# Editing an antibody Fv against a bacterial thioredoxin family protein

The starting design was an antibody Fv whose heavy and light chains both touched the target, a bacterial thioredoxin family protein. Structures and binding changes alike were computed from modelled interfaces, not measured.

Target: MSELSLNTLEELDEVLKQDKGVLLYFSTPQCNVCKVLRPKLMQLFEEHYPEIKRYYIDTTTAVELSAQHSVFTVPTILLFLDGKEFVRKSRNFSPAELISEIRRPWEIMHS

Starting design: VH: QVQLQQSGAELVRPGTSVKMSCKAAGYLFTFFNIGWIKQRPGHGLEWIGDIDPRYGETNYNEKFKVKATLTADTSSVTAYMQLSSLTSEDSAIYYCTRENEFELAYWGQGTLVTVSA VL: DIVMTQSPSSLAMSVGQKVTLSCKSSQSLLLEDFELNALAWYQQKPGQSPKMLVYFAEYRDSGVPDRFIGSGSGTDFTLTISSVQAEDLADYFCQQGLQKPFTFGAGTKLELK

Predicted complex (target, then binder):
Amino acid sequence: MSELSLNTLEELDEVLKQDKGVLLYFSTPQCNVCKVLRPKLMQLFEEHYPEIKRYYIDTTTAVELSAQHSVFTVPTILLFLDGKEFVRKSRNFSPAELISEIRRPWEIMHS
Amino acid sequence: QVQLQQSGAELVRPGTSVKMSCKAAGYLFTFFNIGWIKQRPGHGLEWIGDIDPRYGETNYNEKFKVKATLTADTSSVTAYMQLSSLTSEDSAIYYCTRENEFELAYWGQGTLVTVSA
Amino acid sequence: DIVMTQSPSSLAMSVGQKVTLSCKSSQSLLLEDFELNALAWYQQKPGQSPKMLVYFAEYRDSGVPDRFIGSGSGTDFTLTISSVQAEDLADYFCQQGLQKPFTFGAGTKLELK
């Protein structure tokens, strides 16, 4: 599975301009739960929202990017719709509820 | 490498207090809770509680809520546990751990507390 | 609190033998949204702090030898050591991470004959 990463605010700004949906997955190399959940979450989004671009953020190297978005714990996901932060989930979240939560906004954007 | 370095052994009298430290290194200190574990022969491992170092929020095992006070100092990258009103039942090895939400991935070397009359 | 029950309490084995340790929880440890069980195994050698061997019931921690195999789901879990080595002399503990307070089994002491 090919994985895309972001490290800088400039890279994120470019991605947000190009794509209607962007998912950011914040993690660290020392987070075991993050490593197990990452492929499960990415596969779920590929199944339900293949058009949403998905990016991995290592908070230990992408320090400014993480700080500017107030990411202070992992795992954290941010979902951007039309360049605006729509959903923020940290630690204990339900992937199924997340998939359901974004359905209507995503459909409105494509209507 | 994640490292947790605990303060040295303590020999203390009943009725007093003791404060031990757990200095962290090798990871983003504010991203993970620090948990504390008590171990005595015949009593196994007991989870005392944990602290979120960023916000100072704590969770205590009810059994230890009056006994233990957990704090953290982000500037020194150190978590602390204070035990009050010491009795012989508090004689134990105390570990700090870095929690991974569901498991205790990293452990300090332990601090031996001996409460002696 | 979730009660964790380990068996046996102690076990003596020869090098090369297969060992199976049991851990049972008083309620399911399944995180249904992730299909993961919040169960970890720890090894504690004499005079040392515990070391995590397995998390989420079946995932070996980095650097843990392949002979350590975690399995199980729901309320019933096992740790298998496929071919016991001399350095495996230790106490073994299971721990549930589903809810706080985190709780541990009483441990299994592995001794070599």

Numbering runs sequentially along each chain. Heavy Leu28, Phe31 and Phe32 covered target loops around Cys31, Thr59 and Phe72 to Val74. Heavy CDR3 reached target Val33, Arg91 and Asn92, while the light chain lay against the helix carrying target Val36, Leu37 and Lys40. Each candidate was built on and compared with the template, the best design up to that point.

## Heavy N100D

The binder with heavy N100D was a stronger predicted hit than the template. Asn100, in CDR3, had only grazed target Gln30, Asn32 and Val33. Asp100 grazed these and Cys31, while heavy Phe32 lost its packing on Cys31. The contacts did not explain the gain, but a helix begins here, and its exposed backbone NH groups may favor a negative charge. The edit was kept.

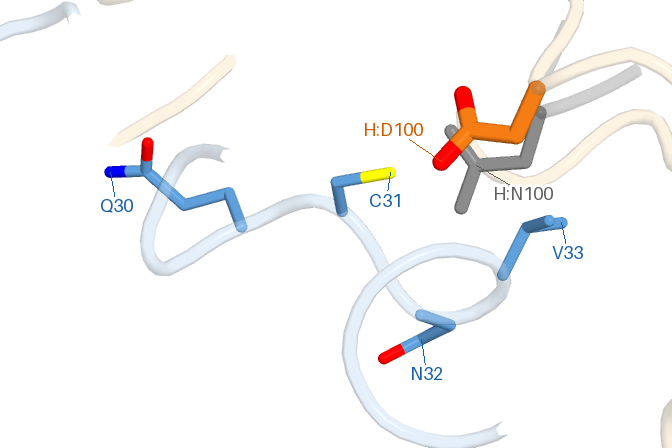
Heavy N100D beside target Gln30 to Val33, with the old side chain gray, the new one orange and target residues blue. These views use one predicted model apiece and draw its polar contacts as dashes; the text counts only contacts that most of the models share.

## Heavy E103D/light D33N

With heavy E103D/light D33N, the binder was predicted to bind more avidly. Light Asn33, in CDR1, traded a hydrogen bond to target Ser94 for one to Asn92, and packed on Phe93 and Ser94 instead of Ser94 and Pro95. Heavy position 103 stayed marginal. Heavy Asp100 gained a hydrogen bond to target Asn32, and heavy Phe32 regained Cys31. Neither edit could be credited alone, and both entered the template.

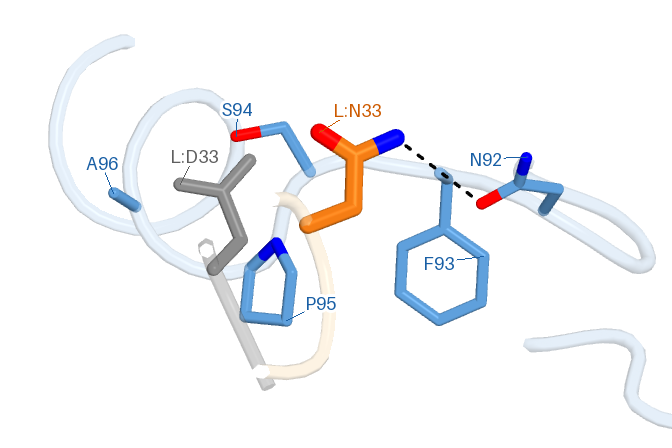
Light D33N beside target Asn92 to Ala96.

## Heavy F31A

For heavy F31A, predicted affinity was lower than the template's. Phe31, in CDR1, had packed on target Thr59 and Val71 to Val74, with a backbone hydrogen bond to Thr73. Alanine held no steady contact, and heavy Leu28 also lost Thr59. A methyl group was probably too small to cover this largely nonpolar patch, and Phe31 stayed.

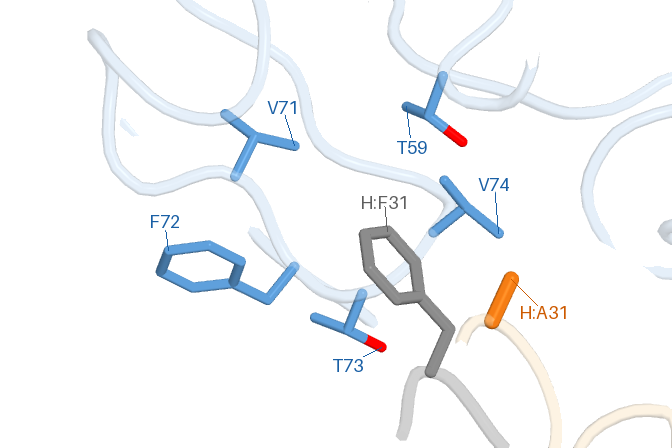
Heavy F31A beside target Thr59 and Val71 to Val74.

## Heavy L28I/A105Q

The binder with heavy L28I/A105Q was a comparable hit to the template in the model. Ile28 only brushed target Thr59 and Thr60, where leucine had packed. Gln105, replacing a marginal alanine, hydrogen-bonded to target Asn32, while heavy Asp100 shifted its bond from Asn32 to the Val33 backbone. Gains and losses may have cancelled, and neither edit was kept.

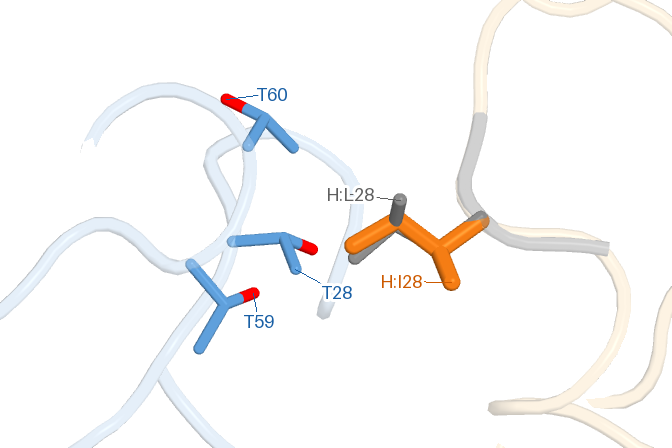
Heavy L28I beside target Thr28, Thr59 and Thr60.

## Heavy F102W/light Y55Q

With heavy F102W/light Y55Q, the binder was expected to bind much as before. The larger Trp102 extended its packing from target Val33 to Leu37 and Asn92, and light Gln55, in the framework, kept tyrosine's contacts with target Asn32 and Val36. Light Asp61 gained a hydrogen bond to Asn32 as heavy Asp100 lost its own. The added contact brought no net benefit, so the template stood.

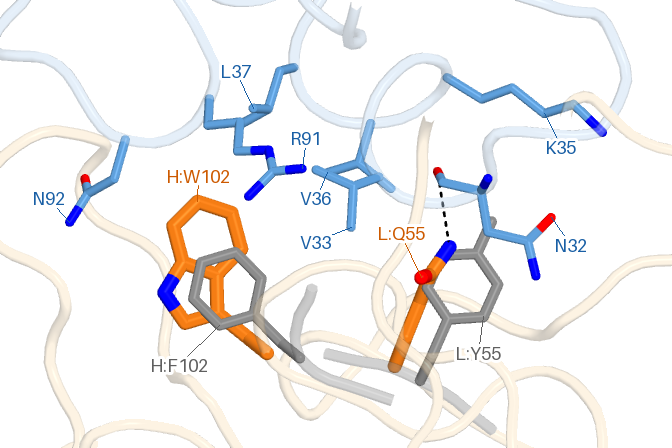
Heavy F102W and light Y55Q near target Asn32, Val33, Val36, Leu37 and Asn92.

## Heavy F32W/light L30F

For heavy F32W/light L30F, predicted affinity rose above the template's. Trp32 packed on target Cys31 and Val74, just as phenylalanine had, and light position 30 had no steady target contact before or after. The larger ring may have covered those residues more fully, but the unchanged contacts could not assign the gain. Both edits were carried forward.

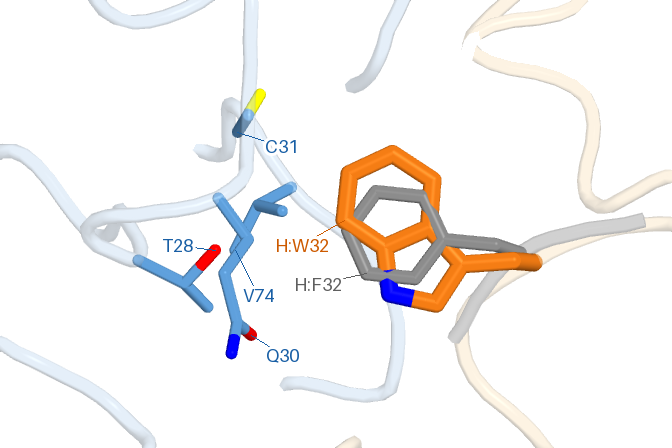
Heavy F32W beside target Thr28, Gln30, Cys31 and Val74.

## Heavy E101G

The binder with heavy E101G was a weaker predicted hit. Glu101 had packed against target Arg91, whereas glycine made no steady contact, and neighboring heavy Phe102 lost target Asn92. Removing an acid beside an arginine, and perhaps loosening CDR3, could account for the drop. Glu101 remained.

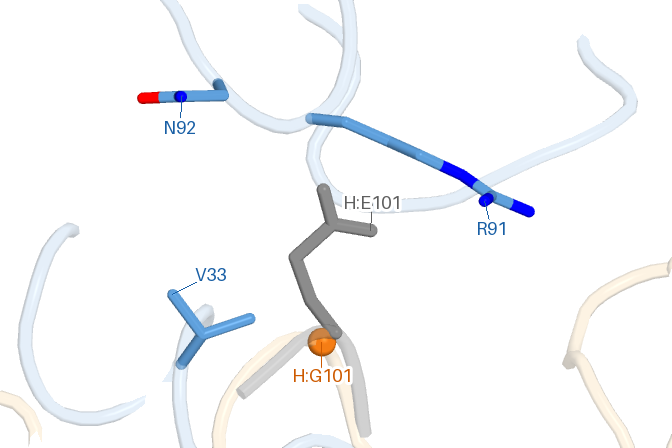
Heavy E101G near target Val33, Arg91 and Asn92.

## Light F56Y/Y59F

With light F56Y/Y59F, the binder was predicted to bind about as well as the template. Both CDR2 rings still packed on target Val36, and position 56 on Val33 too, suggesting that the rings mattered more than their hydroxyls. Heavy-chain contacts around target Gln30 to Val33 were reshuffled without net gain. The pair was not kept.

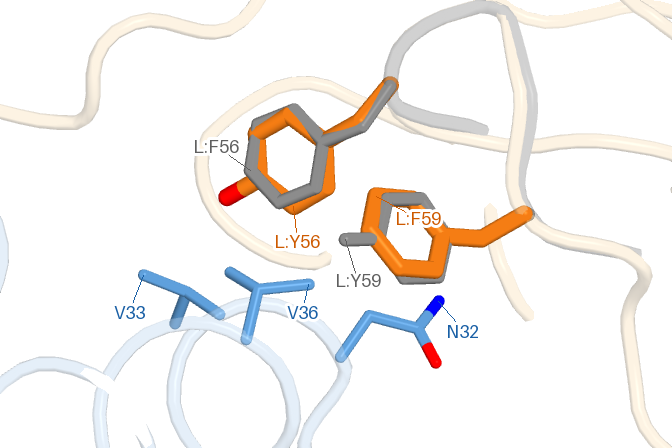
Light F56Y/Y59F beside target Asn32, Val33 and Val36.

## Heavy Y27F/light Y55K

For heavy Y27F/light Y55K, predicted affinity was far lower, and the complex could not be modelled with confidence. Heavy Tyr27 had only grazed target Gln30, while light Tyr55 had packed on Asn32. Since neutral glutamine had been tolerated at light 55, a positive charge near target Lys35 was a plausible cause, though neither edit was tested alone. Both were dropped.

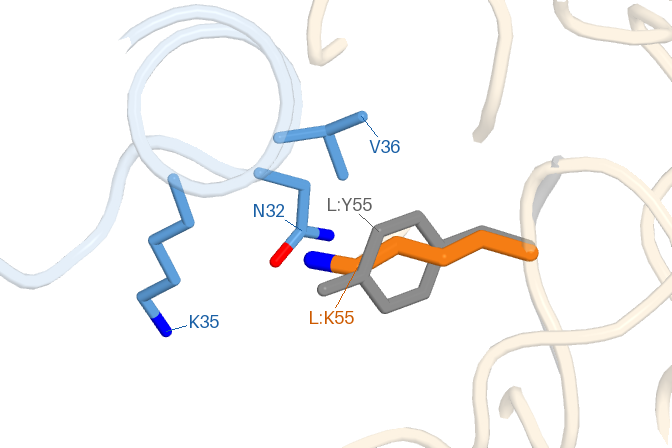
Light Y55K, laid onto the template's pose, near target Asn32, Lys35 and Val36.

## Heavy D100E

The binder with heavy D100E was a stronger hit in the model. Asp100 had hydrogen-bonded to the side chain and backbone of target Asn32. Glu100 bonded to the backbones of both Asn32 and Val33, and packed on Cys31 and Asn32. One more methylene apparently let the carboxylate cap the helix better, outweighing the loss of heavy Phe31's backbone bond to target Thr73 and light Leu36's packing on target Val36. This became the template.

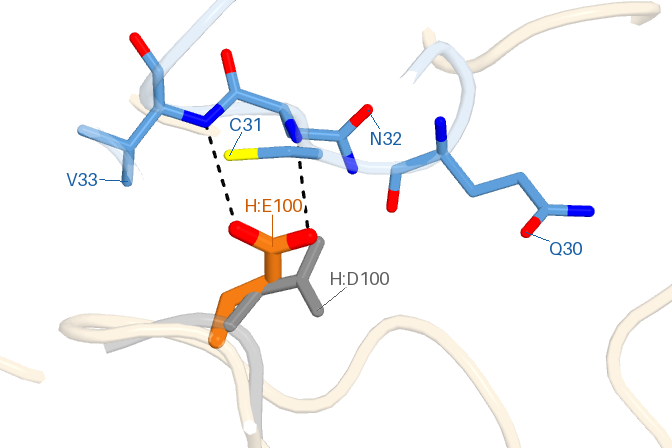
Heavy D100E beside target Gln30 to Val33.

## Heavy G26I

With heavy G26I, the binder was predicted to bind far less avidly. Gly26 had barely met target Gln30, and isoleucine made no steady contact. Heavy Val2 lost Gln30, and heavy Leu28 lost target Thr59 and Thr60. Glycine allows backbone angles that branched residues resist, so the edit may have distorted CDR1. It was discarded.

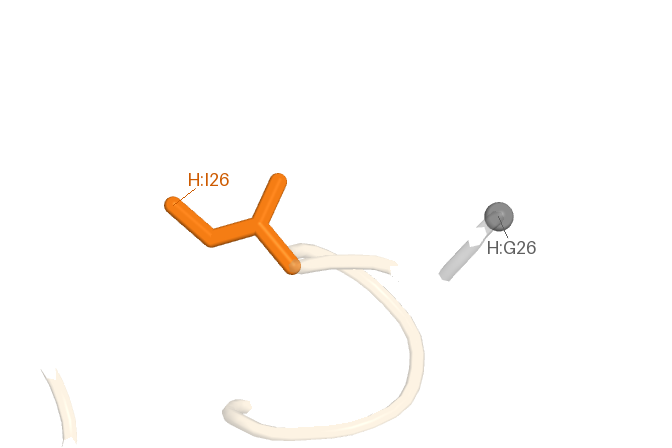
Heavy G26I, with the old binder laid onto the new pose and no target residue close enough to draw.

## Heavy W32F/light F34Y

For heavy W32F/light F34Y, computed affinity fell far below the template's. Heavy Phe32 kept target Val74 but lost Cys31. Light Tyr34, in CDR1, kept target Leu37 and Asn92 and gained a hydrogen bond to the Arg91 backbone, but lost Val33. Either loss of nonpolar packing could have contributed, and the template was unchanged.

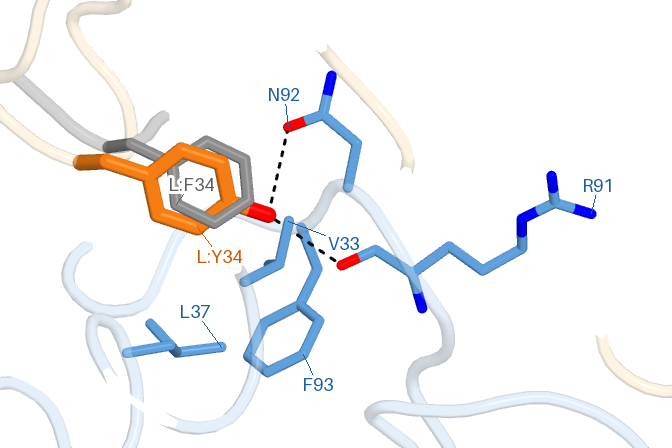
Light F34Y beside target Val33, Leu37 and Arg91 to Phe93.

## Heavy F31H

The binder with heavy F31H was a weaker predicted hit. Histidine still packed on target Phe72 to Val74 and added hydrogen bonds to Thr59, Phe72 and Thr73. However, it gave up packing on Thr59 and Val71, and heavy Glu101 lost target Arg91. As with alanine, the result suggested that this patch prefers a large hydrophobic ring. Phe31 was retained.

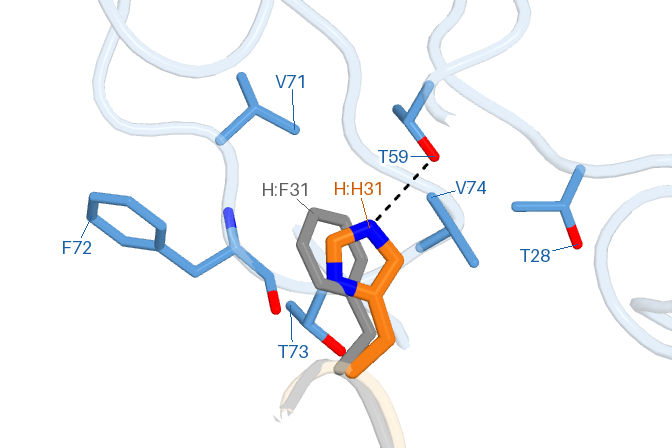
Heavy F31H beside target Thr59 and Val71 to Val74.

## Heavy R54I

With heavy R54I, the binder was expected to bind less avidly. Both residues packed on target Phe72 from CDR2, but isoleucine cannot offer arginine's cation–π attraction to the ring, which may explain the drop. Farther away, light Leu36 lost target Lys40 and light Tyr55 lost target Val36. Arg54 stayed.

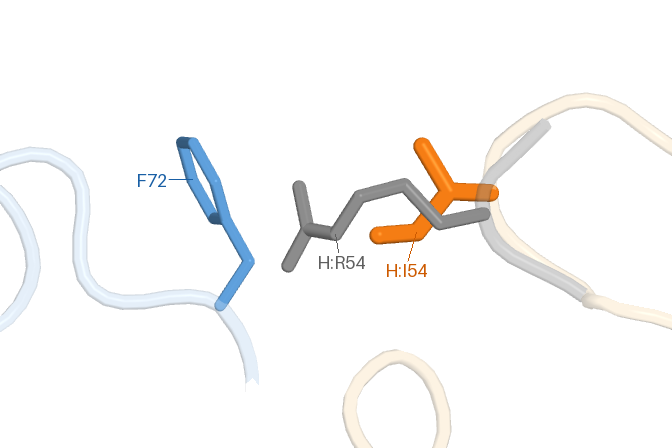
Heavy R54I beside target Phe72.

## Heavy R54Q/light L36I

For heavy R54Q/light L36I, predicted affinity was far lower. Neutral Gln54 only skimmed target Phe72, and light Ile36, in CDR1, brushed target Val36 where leucine had packed on Lys40. Heavy Glu101 also lost target Arg91, and new contacts elsewhere did not compensate. Both edited sites had loosened, so neither could be blamed alone. The pair was dropped.

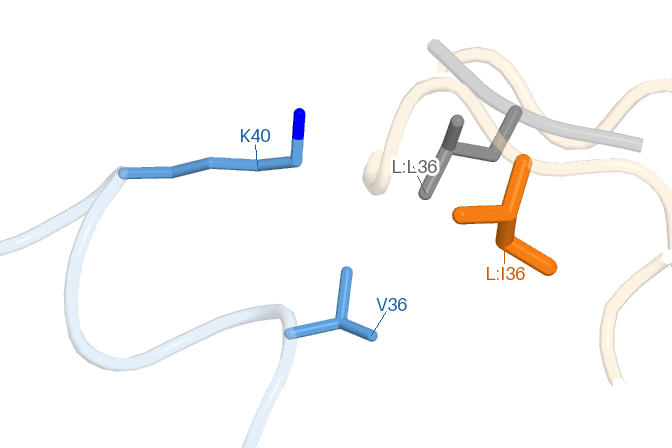
Light L36I near target Val36 and Lys40.

## Heavy E100N

The binder with heavy E100N was a weaker hit than the template in the model. Restoring asparagine removed both bonds to the target backbone, leaving only glancing contact with Gln30 and Asn32, and heavy Glu101 lost target Arg91. The order Glu, Asp, Asn at this position suggested that both charge and reach helped. Glu100 was retained.

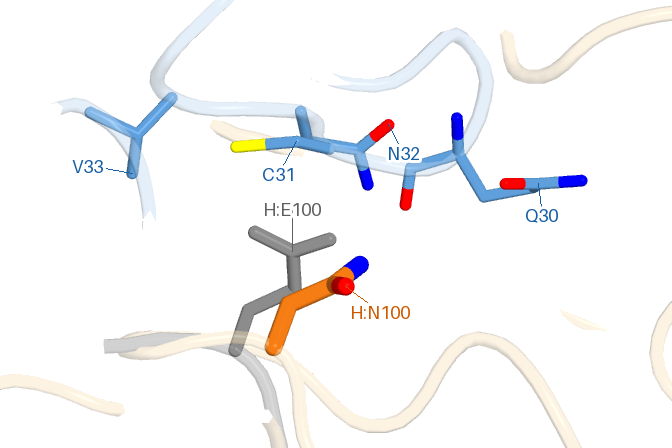
Heavy E100N beside target Gln30 to Val33.

## What the target wants from a binder

The best design carried heavy F32W/N100E/E103D and light L30F/D33N. It was predicted to bind far better than the start, with a confidently modelled interface.

Final design: VH: QVQLQQSGAELVRPGTSVKMSCKAAGYLFTFWNIGWIKQRPGHGLEWIGDIDPRYGETNYNEKFKVKATLTADTSSVTAYMQLSSLTSEDSAIYYCTREEEFDLAYWGQGTLVTVSA VL: DIVMTQSPSSLAMSVGQKVTLSCKSSQSLFLENFELNALAWYQQKPGQSPKMLVYFAEYRDSGVPDRFIGSGSGTDFTLTISSVQAEDLADYFCQQGLQKPFTFGAGTKLELK

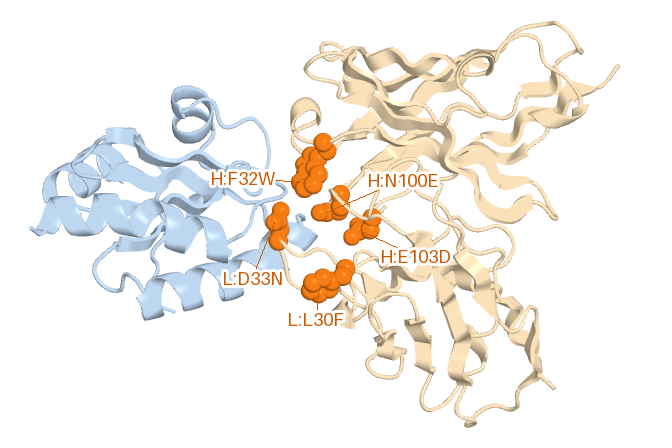
The final complex, with the target pale blue, the binder pale orange and side chains that differ from the start as orange spheres.

The predictions favored a long acidic side chain at heavy 100, capping the helix at target Asn32 and Val33, and glutamate at heavy 101 to pair with target Arg91. They favored phenylalanine at heavy 31 over target Val71 to Val74, and arginine at heavy 54 against target Phe72. Heavy Trp32 on target Cys31 and Val74, and light Asn33 at target Asn92, were also favored, though only in paired edits. Aromatic rings at heavy 102 and light 34, 55, 56 and 59 covered the target's helix face, where several swaps brought no net change.

The predictions argued against shrinking heavy 31 or 101, removing the charge at heavy 54 or 100, and replacing heavy Gly26 with a bulky branched residue. Less certainly, they disfavored lysine at light 55 and trading nonpolar packing for extra hydrogen bonds.